The target is the peptidase S24/S26A/S26B/S26C domain-containing protein from Novosphingobium resinovorum.

Target sequence: MGPGTNIDDYVEEGTYKFDPDMLSRLTRAPHEKLFVARGDGDSMFPTLMNDDTVVIDTTQRVVNLRDRIWACSIHGAGAIKRLRPAADGKVEIISDNPAVKDDLVDATDIHIVGRVIWLGRRV

Starting binder: DYIYRSPISKKRLKRLGKLLKRFKRVIEKIEGKSAEERKRIVREFLKNASREELEYLFNNVELNIQMHKGKKKKIFYEYAEVLEELLAQ

Predicted complex (target, then binder):
Amino acid sequence: MGPGTNIDDYVEEGTYKFDPDMLSRLTRAPHEKLFVARGDGDSMFPTLMNDDTVVIDTTQRVVNLRDRIWACSIHGAGAIKRLRPAADGKVEIISDNPAVKDDLVDATDIHIVGRVIWLGRRV
Amino acid sequence: DYIYRSPISKKRLKRLGKLLKRFKRVIEKIEGKSAEERKRIVREFLKNASREELEYLFNNVELNIQMHKGKKKKIFYEYAEVLEELLAQ
Repeated sequence: MGPGTNIDDYVEEGTYKFDPDMLSRLTRAPHEKLFVARGDGDSMFPTLMNDDTVVIDTTQRVVNLRDRIWACSIHGAGAIKRLRPAADGKVEIISDNPAVKDDLVDATDIHIVGRVIWLGRRV
Repeated sequence: DYIYRSPISKKRLKRLGKLLKRFKRVIEKIEGKSAEERKRIVREFLKNASREELEYLFNNVELNIQMHKGKKKKIFYEYAEVLEELLAQ
């Protein structure tokens, strides 16, 4: 079971599906590894907002210094954050909302679901 | 905080999180043992683990391989070997 609805099963407002050509430009992942989910909260504001739709690529799990956005679990609680490697087996948990403090967490307390590769927002 | 709504039940996520905490405690206790003893203990810890649980822990071990250097990195490779063995069954 993935982190949301598989991309091939996702329907937004009726029968709409993601464009396969668009997906192929975003990722090489097979569609079975791509999942759609709804976000909730404000810790990634203004990058991500409440009720944004996100696509998660579960083939990507390598955290590096590019400060990518990850779907993950931290201490067993699901989250979407930027992650950055830190010294001594730790990971920086970065919230884009400047009102929210960054955190430093032992890698043994983290599960990486995948990389957030796309964002859709109703205006 | 910012979270994603998942079809995975909150109960299931909490159970997997507790498993990860137990795994963390085990591997911290055994770090000073020989490679053979570390692998034996982890294999015993995982003897009744489901495929989902094994994959969850393998994900964490992969992250720890990325985040550690030297001896600790080698130790996490030992745990990856055990998990790969069990996932292959």

All structures and binding effects described here are computed predictions, not measurements.

## Tyr4Gln and Leu63Ser

What happens when the binder takes Tyr4Gln in its strand and Leu63Ser in its third helix? The mutant comes out far behind the start in the prediction. Tyr4 lay against target Ala71, Ala79 and Ile80, whereas Gln4 pairs with the backbone of target Val36 in a shifted pose. Ser63 gives up the leucine's packing on target Ala107, Ile110 and Ile112. Either loss of hydrophobic contact could be responsible.

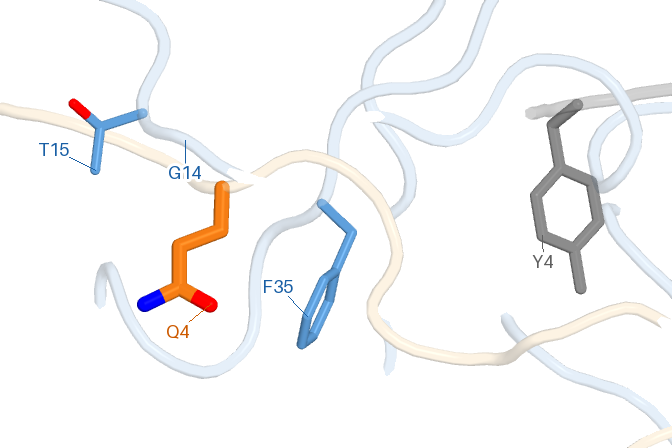
Tyr4Gln near target Gly14, Thr15 and Phe35, with the old binder laid onto the new pose; in close-ups, old side chains are gray, new ones orange and target residues blue. Each close-up shows one of several predicted models, with close polar atoms joined by dashes; the discussion ignores those that don't recur across predictions.

## Lys24Glu and Leu63Met

And Lys24Glu, in the first helix, with Leu63Met? This is a much poorer predicted binder, with no reliable placement on the target. Binder Lys24 formed a salt bridge with target Asp109, which a glutamate would probably repel. Methionine keeps position 63 hydrophobic, but its own effect cannot be separated.

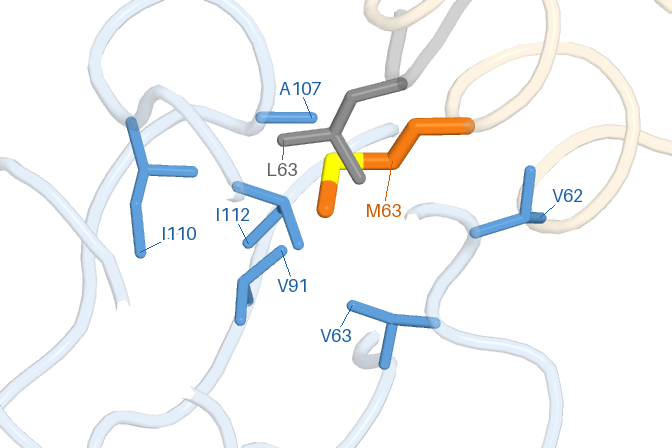
Leu63Met beside target Val62, Val63, Val91, Ala107, Ile110 and Ile112.

## Asn60Phe and Glu62Asp

How does the third helix respond to Asn60Phe and Glu62Asp? The mutant falls behind in the prediction. Asp62 preserves the salt bridge to target Arg61. Phe60 still touches target Thr108 but cannot make the asparagine's hydrogen bonds to the backbone of target Ala107, Thr108 and Ile110, the likelier cost.

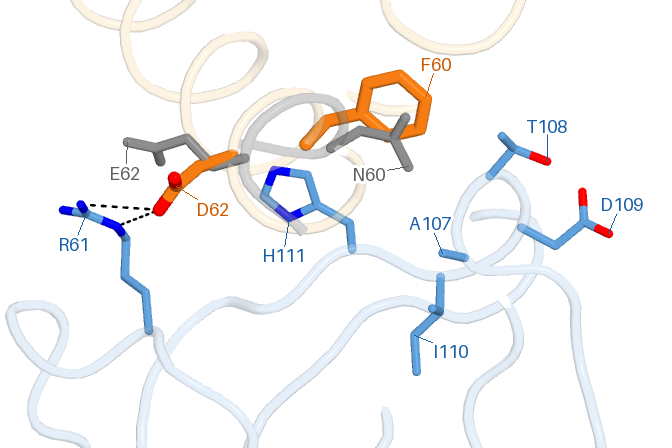
Asn60Phe and Glu62Asp with target Arg61 and Ala107 through His111.

## Tyr4Asn and Lys24Glu

What if Tyr4Asn accompanies Lys24Glu? Predicted binding is far poorer, and the model finds no convincing pose. The binder loses both an aromatic ring and its salt bridge to target Asp109. Both Glu24 mutants lack a reliable pose, which casts suspicion on the charge reversal without isolating it.

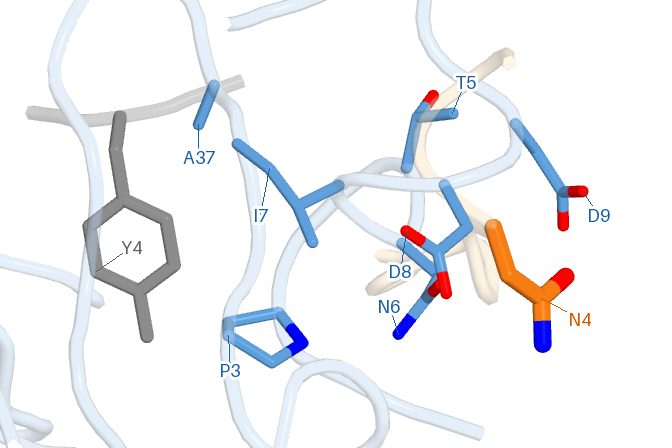
Tyr4Asn, laid onto the earlier pose, near target Pro3, Thr5 through Asp9, and Ala37.

## Tyr2Glu and Tyr4Leu

What do Tyr2Glu and Tyr4Leu do to the strand? The mutant comes out ahead in the prediction and becomes the best design so far, carrying both mutations forward. The pose shifts, and the strand leaves the site where Tyr2 packed on target Met44, Leu48 and Ile80. Glu2 now pairs with the backbone of target Phe18, and Leu4 with that of target Tyr16. The leucine also nestles among target Phe18, Leu23, Leu34, Val36 and Val55. Strand pairing beside a hydrophobic pocket plausibly explains the gain.

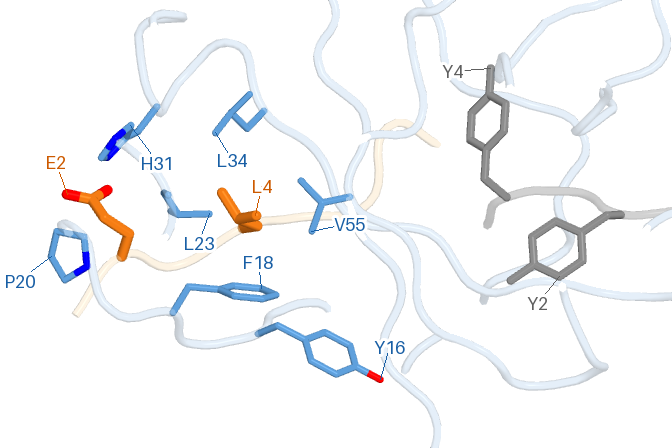
Tyr2Glu and Tyr4Leu with target Tyr16, Phe18, Pro20, Leu23, His31, Leu34 and Val55, the old binder laid onto the new pose.

## Leu4Tyr and Arg12Gln

How does Leu4Tyr fare alongside Arg12Gln in the first helix? It gives a poorer predicted binder than the best design so far. Tyr4 occupies the pocket and adds a hydrogen bond to target His31, but binder Arg5 loses its backbone pairing with target Val36. Neither residue at binder position 12 holds a steady contact, so the disturbed strand may be the cause.

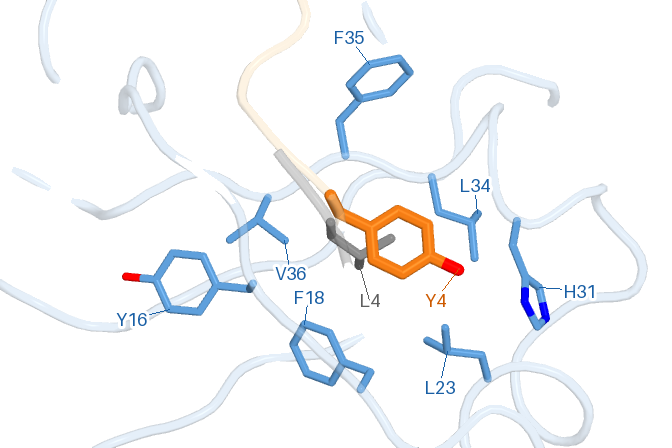
Leu4Tyr among target Tyr16, Phe18, Leu23, His31 and Leu34 through Val36.

## Leu16Glu and Leu20Thr

What about Leu16Glu and Leu20Thr, both in the first helix? Together they come out behind in the prediction. Binder Leu20 rested on target Asp109, while Thr20 only grazes target Thr108. Position 16 has no lasting target contact either way, so any cost of its new charge might lie within the binder's fold.

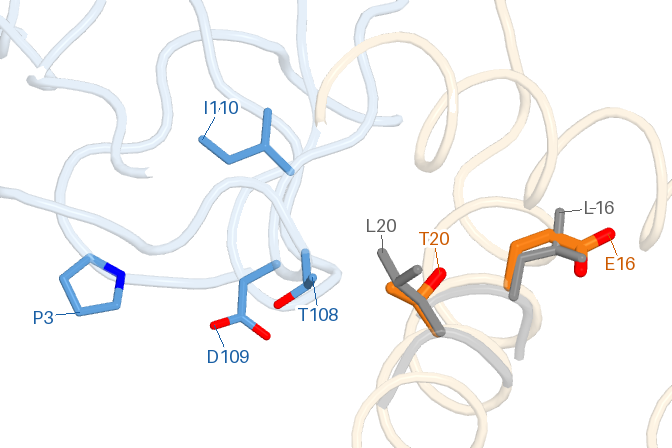
Leu20Thr and Leu16Glu with target Pro3, Thr108, Asp109 and Ile110.

## Leu4Tyr and Met67Phe

Suppose Leu4Tyr is paired with Met67Phe in the third helix: what then? The prediction puts this mutant far behind. Tyr4 reaches target His31, but binder positions 2 and 4 lose their backbone pairing with target Phe18 and Tyr16. Phe67 keeps the methionine's contacts with target Val63, Pro85, Val91 and Ala107, but not Gly89. The unpaired strand or the rigid ring could each contribute.

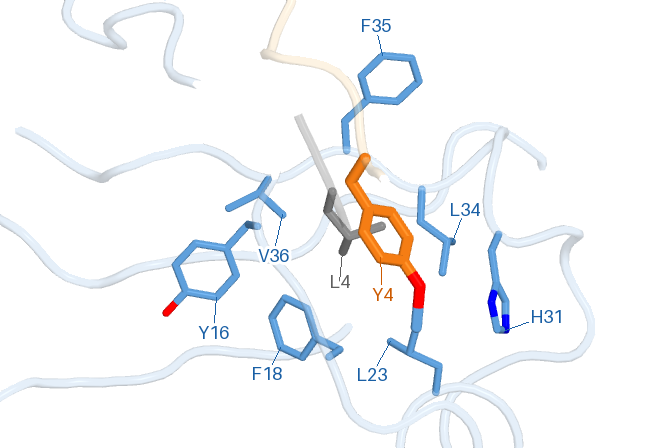
Leu4Tyr beside target Tyr16, Phe18, Leu23, His31 and Leu34 through Val36.

## Arg5Asn and Lys24Gln

What follows from Arg5Asn in the strand plus Lys24Gln? A much poorer predicted binder results. Asn5 retains backbone pairing with target Val36 but no longer leans on target Thr15. Neutral Gln24 touches target Thr108 and cannot form the salt bridge to target Asp109, again suggesting that a positive charge belongs here.

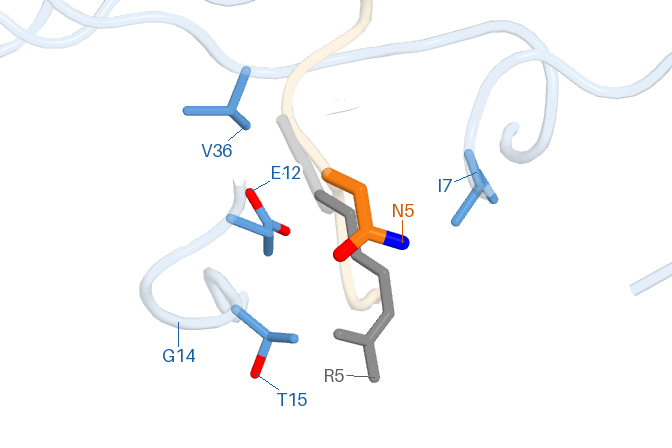
Arg5Asn near target Ile7, Glu12, Gly14, Thr15 and Val36.

## Lys10Ser and Leu13Tyr

Where do Lys10Ser and Leu13Tyr, in the first helix, leave the design? They leave it behind in the prediction. Ser10 drops the lysine's salt bridge to target Asp8. Tyr13 keeps the leucine's contact with target Ser73 and hydrogen-bonds to the backbone there and at Cys72, but binder Tyr56 loses its own bond to Ser73. The new bonds apparently do not repay the losses.

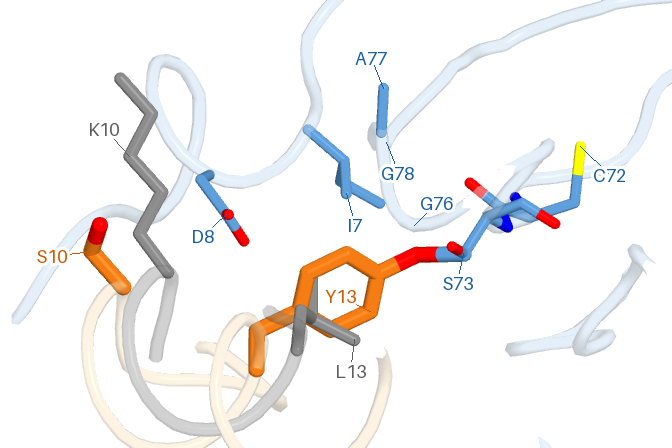
Leu13Tyr and Lys10Ser with target Ile7, Asp8, Cys72, Ser73 and Gly76 through Gly78.

## Lys10Leu and Gly17Gln

And Lys10Leu with Gly17Gln, along the same helix? This mutant is a far poorer predicted binder. Leu10 touches target Asp8 but has no charge to pair with it. Gln17 hydrogen-bonds to the backbone of target Gly76, which the glycine scarcely reached, while binder Tyr56 again loses target Ser73. Lost charge and crowding are both possible causes.

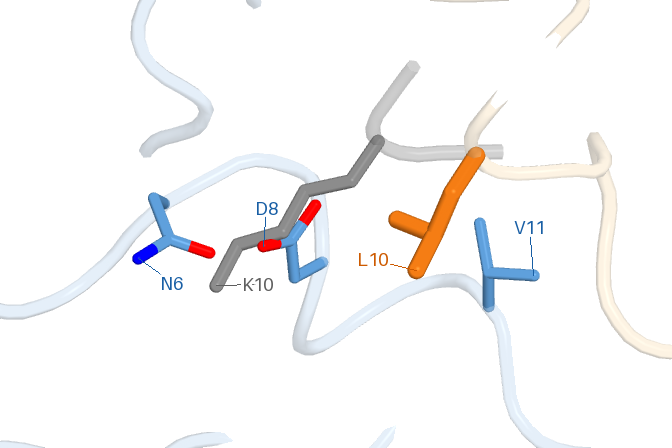
Lys10Leu near target Asn6, Asp8 and Val11.

## Glu2Lys and Asn59Leu

What is the effect of Glu2Lys together with Asn59Leu in the third helix? The pair comes out behind in the prediction. Lys2 keeps backbone pairing with target Phe18, though it loses target Pro20. Leu59 packs on target Arg61 and His111 but forfeits the hydrogen bond to the target's Ile112 backbone. Binder Tyr56, Asn60 and Gln66 each lose a hydrogen bond too, suggesting a loosened polar network.

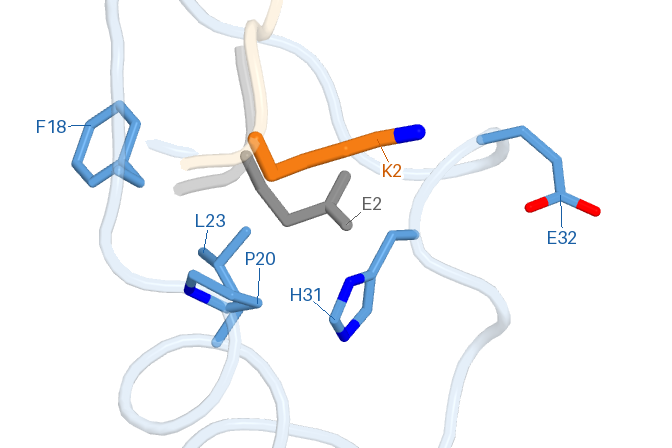
Glu2Lys with target Phe18, Pro20, Leu23, His31 and Glu32.

## Glu55Tyr and Gln66Lys

How do Glu55Tyr and Gln66Lys play out in the third helix? Predicted binding is much poorer. Binder position 55 makes no steady contact before or after. Gln66 hydrogen-bonded to the backbone of target Arg61 and Val63, whereas Lys66 merely rests on target Val62. Losing those bonds and placing a positive charge near an arginine probably both count.

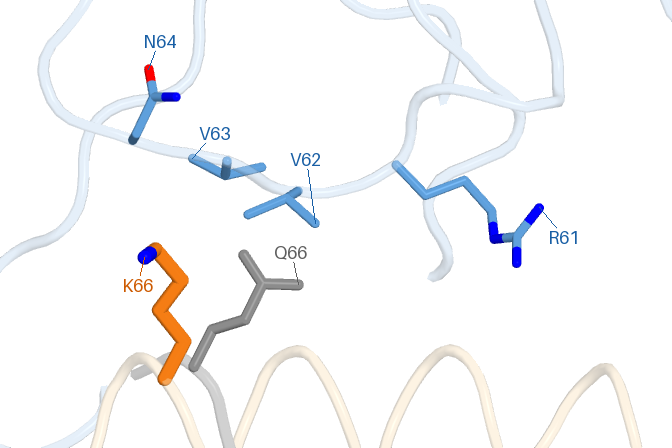
Gln66Lys beside target Arg61 through Asn64.

## Arg12Gln and Leu20Ala

What happens with Arg12Gln and Leu20Ala? The mutant comes out about level in the prediction, and the best design so far stays. Binder position 12 still has no steady partner, and Ala20 gives up target Asp109 and only brushes target His111. The leucine's contact therefore seems dispensable, which points to Leu16Glu, or to threonine itself, in the earlier Leu20Thr mutant.

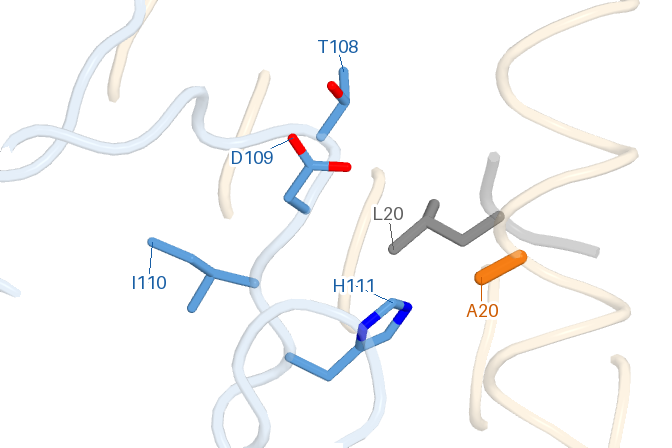
Leu20Ala near target Thr108 through His111.

## Leu13Asn and Phe76Asp

What of Leu13Asn with Phe76Asp, in the fourth helix? This one lands far behind in the prediction, without a trustworthy pose. Binder Leu13 packed on target Ser73, and binder Phe76 on target Thr108. Making both polar may weaken the binder's fold as well as its interface.

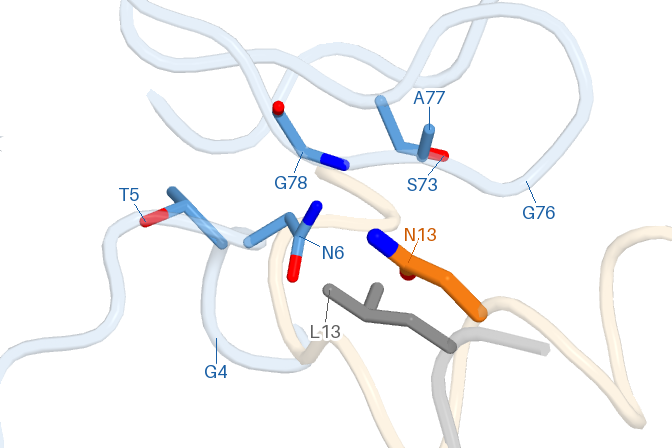
Leu13Asn, laid onto the earlier pose, near target Gly4 through Asn6, Ser73 and Gly76 through Gly78.

## Asp1Ser and Asn64Val

How does Asp1Ser at the binder's tip combine with Asn64Val in the third helix? They make a far poorer predicted binder. Ser1 only skims target Lys17, where the aspartate packed, and Val64 touches target Ala107 and Thr108 just as the asparagine did. Valine is a weak helix former, but the contacts do not explain so large a drop.

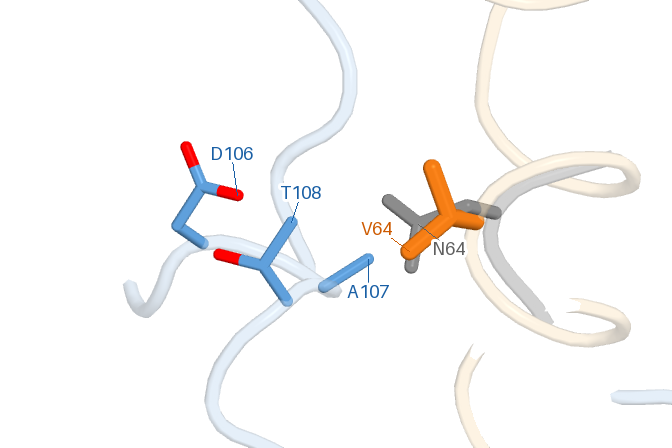
Asn64Val beside target Asp106, Ala107 and Thr108.

## Ile8Thr and Leu20Tyr

What comes of Ile8Thr, in the loop after the strand, with Leu20Tyr? The mutant trails far behind in the prediction. Thr8 loses the isoleucine's faint contact with target Asp9. Tyr20 hydrogen-bonds to the target's Thr108 backbone, but the pose shifts and binder Lys24 stops packing on target Asp109. Since alanine was tolerated at position 20, the ring may be too bulky.

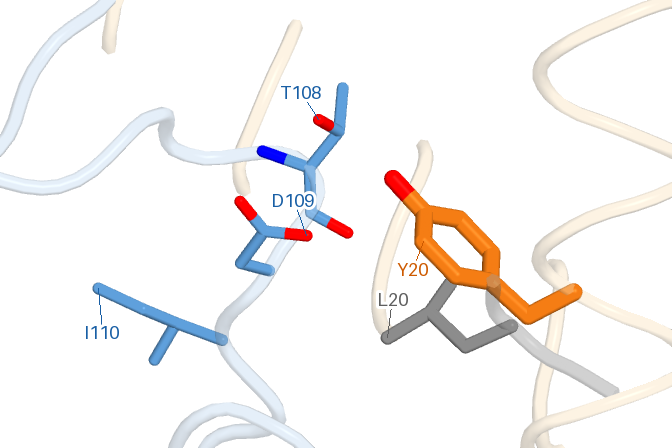
Leu20Tyr near target Thr108, Asp109 and Ile110.

## Leu4Tyr and Ile8Pro

What if Leu4Tyr comes with Ile8Pro? This is a better predicted binder, and both mutations pass into the best design so far. Tyr4 keeps backbone pairing with target Tyr16, packs on target Phe18, Leu23 and Val36, and hydrogen-bonds to target His31. Where Ile8 hardly reached the target, Pro8 rests on target Phe35 and its backbone bonds to target Tyr10. Leu4Tyr fell behind with other partners, so proline may steady the loop enough to accommodate the ring, though neither mutation is tested alone.

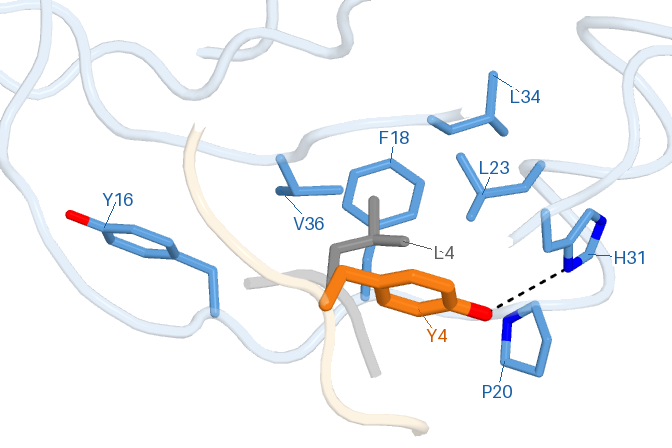
Leu4Tyr with target Tyr16, Phe18, Pro20, Leu23, His31, Leu34 and Val36.

## Arg5Val and Leu13Ala

How does this design take Arg5Val and Leu13Ala? The mutant comes out far behind in the prediction. Val5 packs on target Phe18 and Leu34 through Val36 in a shifted pose, but the arginine's backbone pairing with Val36 disappears. Ala13 loses the leucine's contacts with target Tyr10 and Ser73. A slipped strand and a lost helix anchor could both contribute.

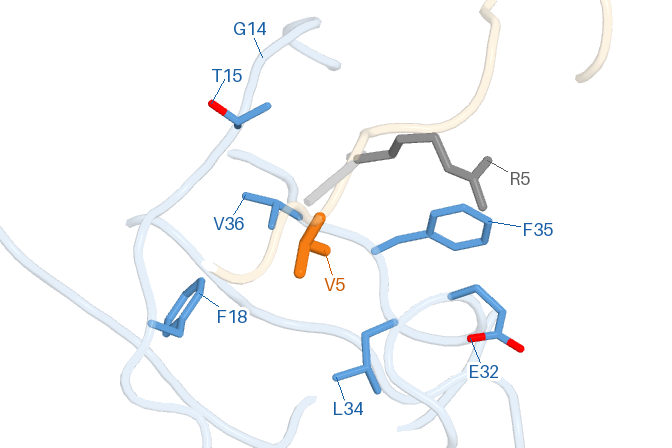
Arg5Val near target Gly14, Thr15, Phe18, Glu32 and Leu34 through Val36.

## What the predictions favor

The best design overall is the Leu4Tyr and Ile8Pro mutant, a far better predicted binder than the start. With tyrosine restored at position 4, it differs from the start only by Tyr2Glu and Ile8Pro.

Final binder: DEIYRSPPSKKRLKRLGKLLKRFKRVIEKIEGKSAEERKRIVREFLKNASREELEYLFNNVELNIQMHKGKKKKIFYEYAEVLEELLAQ

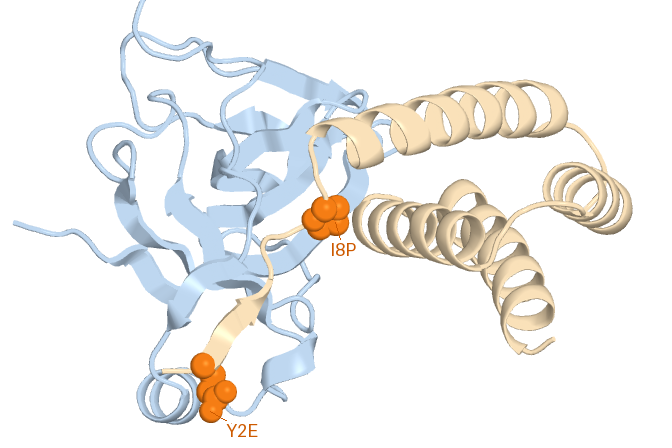
The final complex, with the target pale blue, the binder pale orange and side chains that differ from the start as orange spheres.

So what does this target want? The predictions favor a binder strand paired with the backbone of target Tyr16, Phe18 and Val36. That strand carries Glu2, Arg5 and a hydrophobic residue at position 4: leucine, or tyrosine when proline at position 8 lies against target Phe35.

On the binder's helices, they favor a positive Lys24 for target Asp109, an acid at 62 for target Arg61, and the amides Asn59, Asn60, Asn64 and Gln66 to hydrogen-bond with the target's backbone. Leu13, Leu63 and Met67 supply hydrophobic packing, while Lys10 and Tyr56 appear worth keeping.

Because the mutations came in pairs, each warning is an inference. The predictions argue against removing the charge at binder position 24, replacing the amides, making the hydrophobic anchors small or polar, and adding bulk at 17 or 20.